# Shaping a minibinder against a staphylococcal GW domain

The starting design is a helical, 76-residue minibinder that rests two loops and parts of its helices against the GW domain of bifunctional autolysin from Staphylococcus aureus. Nothing here is measured experimentally: structures and outcomes alike are computed.

Target sequence: SPVNVNQSYSIKSGTKLYTVPWGTSKQVAGSVSGSGNQTFKASKQQQIDKSIYLYGSVNGKSGWVSKAYLVDTAK

Starting design: MSEVEKVIDYAFKNGKSPPEELAELLKILIKKSGDAEKIIKEAEKVLKKRVKDKLLSVPEKQINDFFDDLKEEVLN

The binder's Phe12, Pro19, Val58, Gln62 and Phe66 gather around target Trp22, while its Asp69 and Glu72 form salt bridges with target Lys26. Each round modifies the incumbent, the best design so far. Residues belong to the binder unless marked as the target's.

## Round 1

Is binding lost with Phe12→Met, Pro19→Ile and Lys61→Asp? Phe12 and Pro19 rest on target Trp22, Pro19 also meets target Gly23, and Lys61 grazes target Gln27.

Yes, predicted binding declines sharply, and the starting design stays. No reliable bound arrangement emerges. Disturbing two partners of the tryptophan may be responsible, though the substitutions cannot be separated.

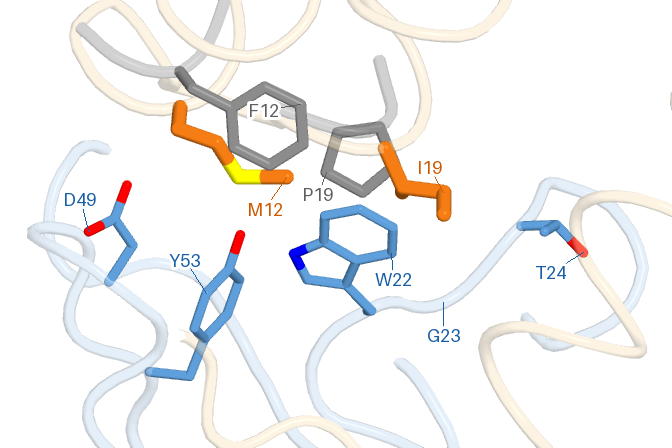
Pro19→Ile and Phe12→Met, with old side chains gray, new ones orange, and target residues including Trp22 and Gly23 blue. Here and below, any dashes link polar atoms that lie close in one sampled model; the description keeps to bonds found in a majority of the models.

## Round 2

Are Asn14→Asp, Gly15→Leu and Ser57→Gln bad news for binding? Asn14 and Gly15 have no steady partners, but Ser57 hydrogen-bonds from its loop to target Asp49.

Yes, predicted binding suffers, and the set is dropped. Leu15 gains a backbone hydrogen bond with target Lys50 and lies against target Ile52, Lys67 and Ala68. Gln57, however, loses the serine's hydrogen bonds, which may outweigh those gains.

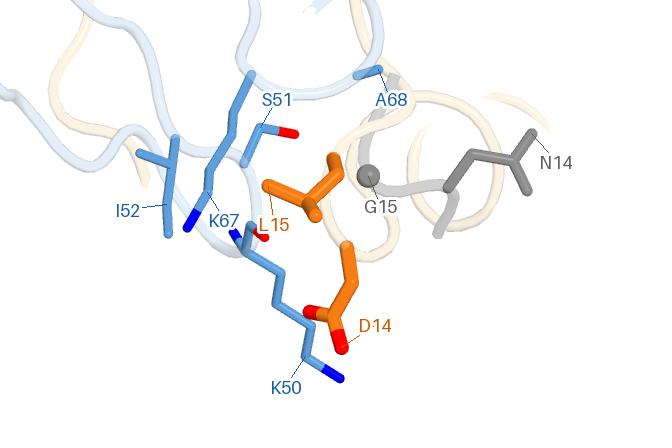
Gly15→Leu and Asn14→Asp beside target Lys50, Ile52, Lys67 and Ala68.

## Round 3

Can Lys13→Glu, Pro19→Leu and Glu72→Tyr be regarded as beneficial? Lys13 brushes target Lys50, Pro19 sits on target Trp22 and Gly23, and Glu72 pairs with target Lys26.

No, they are predicted to be highly detrimental, so the incumbent stands. Once again, a variant lacking Pro19 finds no convincing fit, hinting that its compact, rigid ring matters.

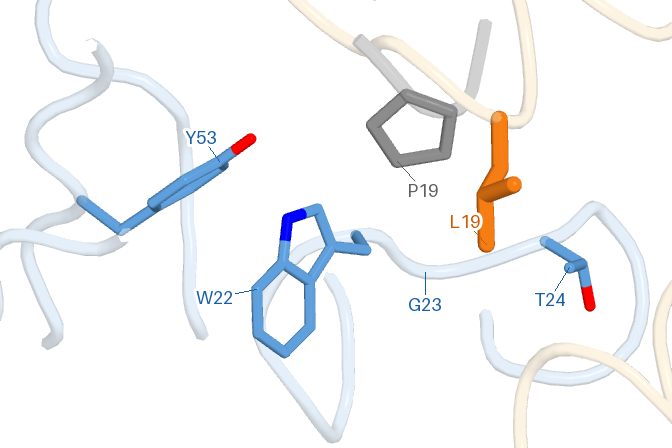
Pro19→Leu with target Trp22, Gly23, Thr24 and Tyr53.

## Round 4

Is binding enhanced by Pro18→Ser, Ala23→Leu, Gln62→Glu and Glu72→Lys? Pro18 skims target Trp22, Ser51 and Tyr53, while Ala23 has no steady contact. Gln62 hydrogen-bonds to target Gln27 and the backbone of target Trp22, and Glu72 pairs with target Lys26.

Yes, predicted binding is enhanced, and all four carry forward. Ser18 lies against target Tyr53 and hydrogen-bonds to it through its own backbone, while Ser17 gains hydrogen bonds to target Trp22 and Ser51. Glu62 rests on target Val20 and Trp22, and Leu23 remains unengaged. A better-seated loop may offset Lys72 facing a like charge at target Lys26, but no single substitution can claim the gain.

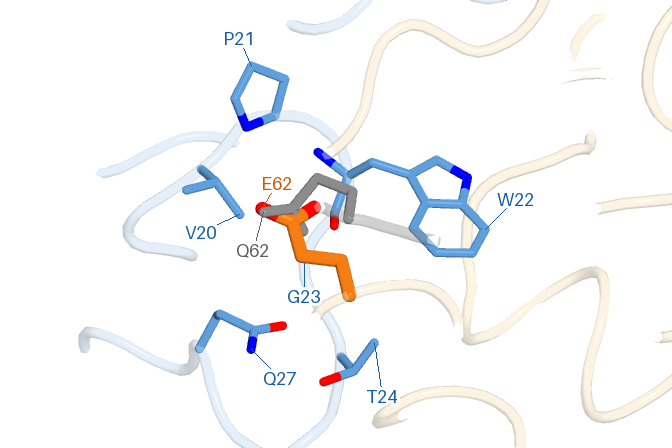
Gln62→Glu with target Val20, Trp22 and Gln27.

## Round 5

What do Lys16→Gly, Pro19→Met, Glu20→Trp and Glu21→Trp do to binding? Lys16 grazes target Ser51. In helix 2, Pro19 covers target Trp22 through Thr24, Glu20 brushes target Tyr18 and Tyr69, and Glu21 leans on the latter.

They greatly weaken predicted binding and are discarded. The binder has no dependable placement, perhaps because three bulkier side chains crowd this end of the helix.

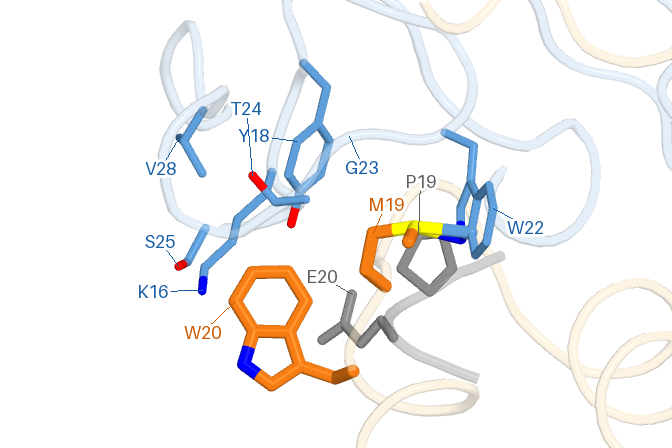
Pro19→Met and Glu20→Trp near target Tyr18, Trp22, Gly23 and Thr24.

## Round 6

Is binding lost with Glu20→Pro, Lys32→Glu and Arg50→Tyr? Glu20 lightly touches target Tyr18 and Tyr69, Lys32 has no steady partner, and Arg50 in helix 3 forms a salt bridge with target Asp49.

No, predicted binding improves, making this the incumbent. Pro20 settles against target Tyr69, while neither Glu32 nor Tyr50 steadily touches the target. With a salt bridge gone, the contacts do not readily explain the gain.

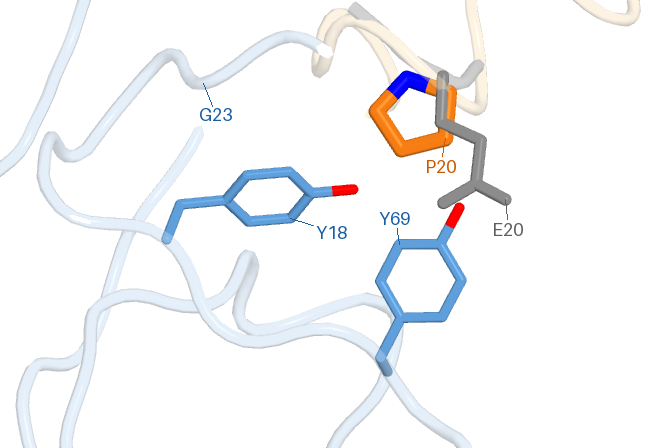
Glu20→Pro with target Tyr18, Gly23 and Tyr69.

## Round 7

Is Lys61→Gln bad news for binding? This helix 4 lysine only grazes target Gln27.

Yes, predicted binding suffers, so lysine stays. Gln61 makes no lasting contact, and Asp65 loses its hydrogen bond to target Gln27, although Gly15 and Ser17 gain backbone bonds to target Ser51. Lys61 may help indirectly by positioning Asp65, one helical turn away.

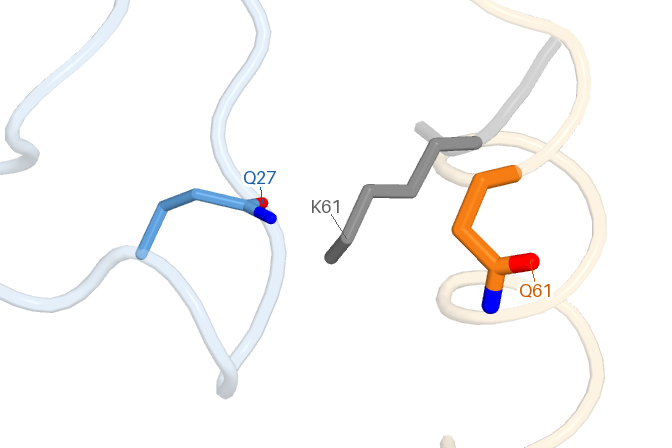
Lys61→Gln beside target Gln27.

## Round 8

Can Phe12→Asp, Ser18→Phe, Asp65→Asn and Asp69→His be considered beneficial? Phe12 now skims target Asp49 and Lys50, and Ser18 rests on target Tyr53. Asp65 engages target Thr24, Lys26 and Gln27, while Asp69 hydrogen-bonds to target Ser25.

No, the computed effect is severely detrimental, and none is kept. No credible complex forms. Added bulk at position 18 and removal of the charge that pairs Asp65 with target Lys26 are both plausible causes.

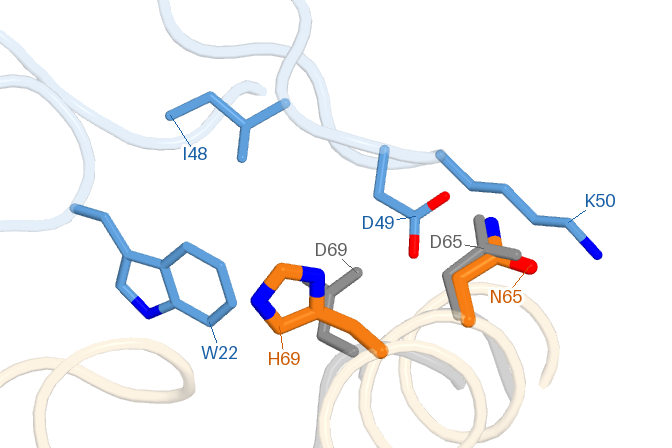
Asp69→His and Asp65→Asn, with the old binder overlaid on the new pose near target Trp22, Ile48, Asp49 and Lys50.

## Round 9

Is binding enhanced by Phe12→Asn, Ser18→Trp, Leu55→Arg and Asp69→Ser? Phe12 and Leu55 make glancing contacts around target Asp49, Ser18 meets target Tyr53, and Asp69 bonds to target Ser25.

No, predicted binding is greatly diminished, and the incumbent holds. The binder's placement is too uncertain to read contacts from, though tryptophan may be too large for the serine's spot.

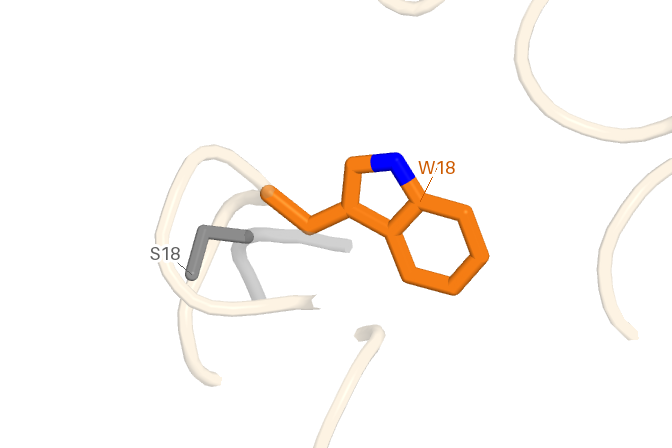
Ser18→Trp, with the old binder overlaid on the new pose and no target residue close enough to draw.

## Round 10

What do Phe12→Tyr, Ser18→Ile and Pro19→Trp do to binding? Phe12 brushes target Asp49 and Lys50, Ser18 touches target Tyr53, and Pro19 lies along target Trp22 through Thr24.

They weaken predicted binding drastically and are set aside. No trustworthy fit appears, consistent with positions 18 and 19 having little spare room.

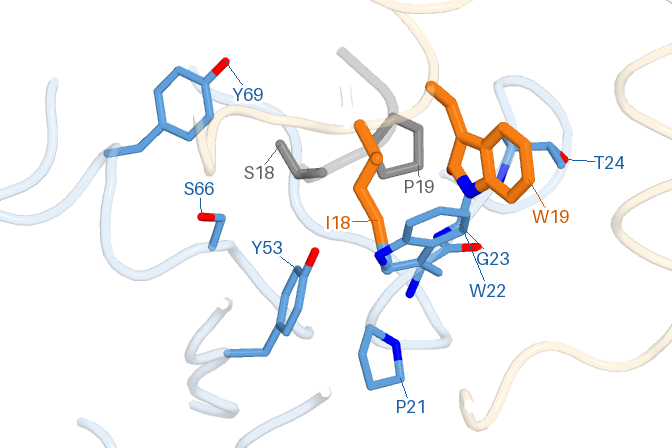
Pro19→Trp and Ser18→Ile among target Trp22, Gly23, Thr24 and Tyr53.

## Round 11

Is binding lost with Ser18→Thr alone? The loop serine sits against target Tyr53.

Yes, predicted binding declines, so serine remains. Thr18 still meets that tyrosine, but contacts shift elsewhere: Lys13 and Gly15 gain backbone hydrogen bonds, while Ser17 loses its bond to target Ser51 and Glu21 leaves target Tyr69. Even one extra methyl group seems enough to seat the loop less well.

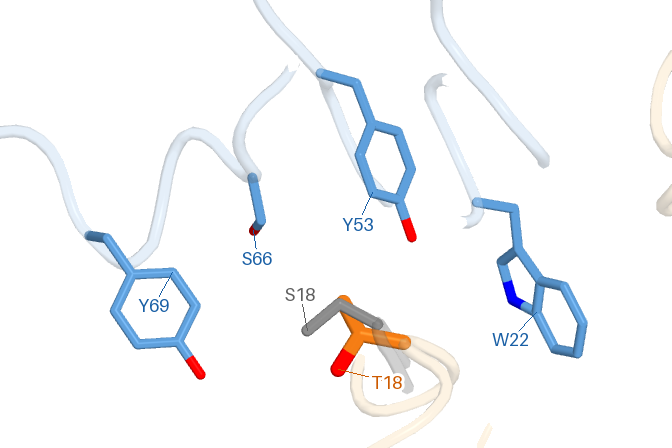
Ser18→Thr with target Trp22, Tyr53, Ser66 and Tyr69.

## Round 12

Are Ser18→Ile, Leu55→Tyr and Phe66→Leu bad news? Ser18 contacts target Tyr53, Leu55 skims target Ile48 and Asp49, and Phe66 presses on target Trp22.

Yes, predicted binding suffers badly, and the incumbent stays. The binder sits differently, with Ile18 disengaged, Tyr55 on target Trp22 and Thr24, and Leu66 still against the tryptophan. Enlarging position 18 is again a suspect, though not the only one.

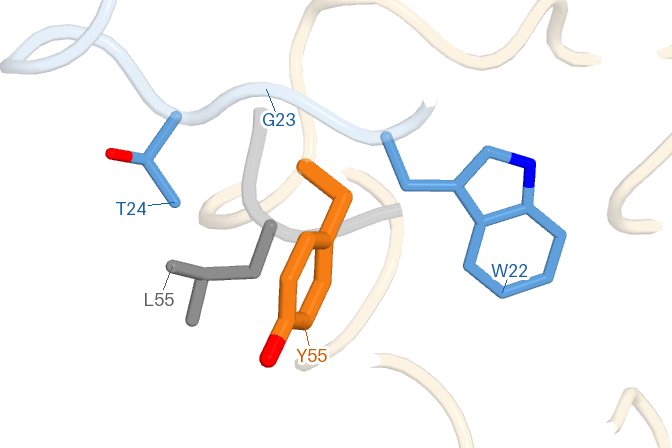
Leu55→Tyr, with the old binder overlaid on the new pose beside target Trp22, Gly23 and Thr24.

## Round 13

Can Pro20→Glu be regarded as beneficial? The proline rests on target Tyr69, and this substitution restores the starting residue.

Yes, it is predicted to be beneficial and is kept. Glu20 hydrogen-bonds to target Tyr69, whose hydroxyl likely suits a carboxylate partner, and Tyr50 gains a hydrogen bond to target Asp49. The gain in round 6 therefore probably comes from Lys32→Glu, Arg50→Tyr or both.

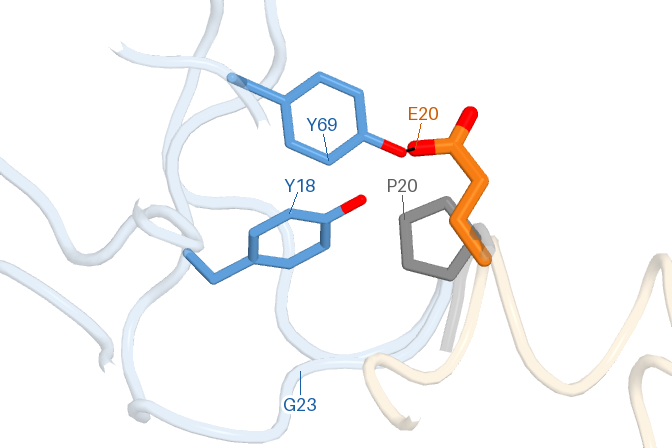
Pro20→Glu with target Tyr18, Gly23 and Tyr69.

## Round 14

What does Leu56→Tyr do to binding? This loop leucine lies against target Ile48 and Asp49.

Nothing notable: predicted binding holds about steady, and the incumbent keeps leucine. Tyr56 has no steady contact, and Phe12 and Tyr50 let go of target Asp49. New hydrogen bonds, from the Ser17 backbone to target Ser51 and from Glu20 to target Tyr18, may compensate.

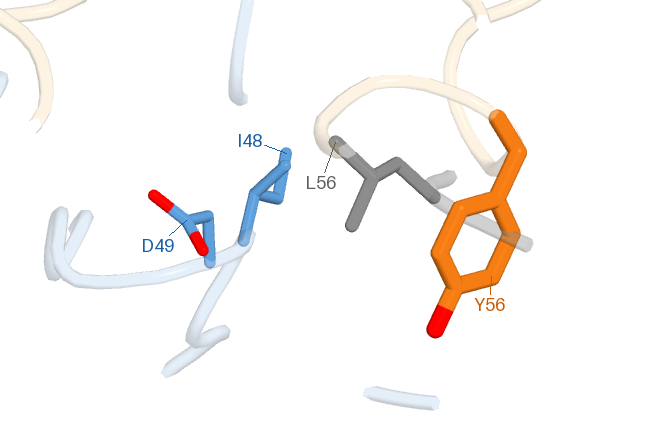
Leu56→Tyr beside target Ile48 and Asp49.

## What this target wants

The best design comes from round 13 and is predicted to bind far better than the start. It carries Pro18→Ser, Ala23→Leu, Lys32→Glu, Arg50→Tyr, Gln62→Glu and Glu72→Lys.

Final design: MSEVEKVIDYAFKNGKSSPEELLELLKILIKESGDAEKIIKEAEKVLKKYVKDKLLSVPEKEINDFFDDLKKEVLN

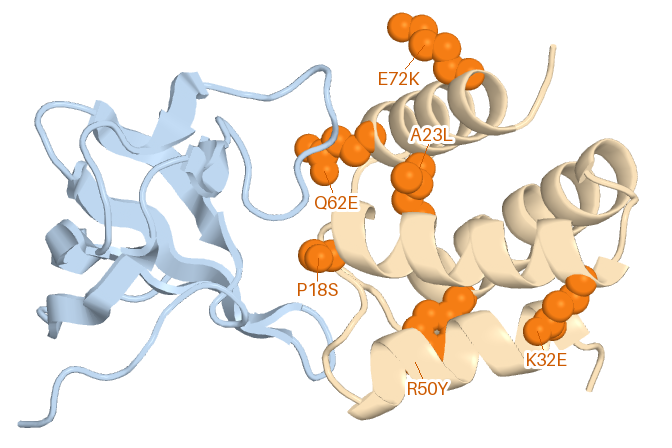
The final complex, with the target pale blue, the binder pale orange, and side chains that differ from the start as orange spheres.

The predictions favor surrounding target Trp22 with nonpolar surface from Pro19, Val58 and Phe66, joined by Glu62. They favor small polar residues in the adjoining loop, where Ser17 and Ser18 reach target Ser51 and Tyr53, and glutamate over proline at position 20, facing target Tyr69. On helix 4, the preferred design keeps Lys61 and presents acidic Asp65, Asp68 and Asp69 to the target stretch from Thr24 to Gln27. Position 56 appears more forgiving, accepting leucine or tyrosine.

The predictions argue against glutamine at position 61 and against enlarging Ser18, even to threonine. Replacing Pro19 also looks risky: every variant without it fares far worse, although each carries other substitutions too.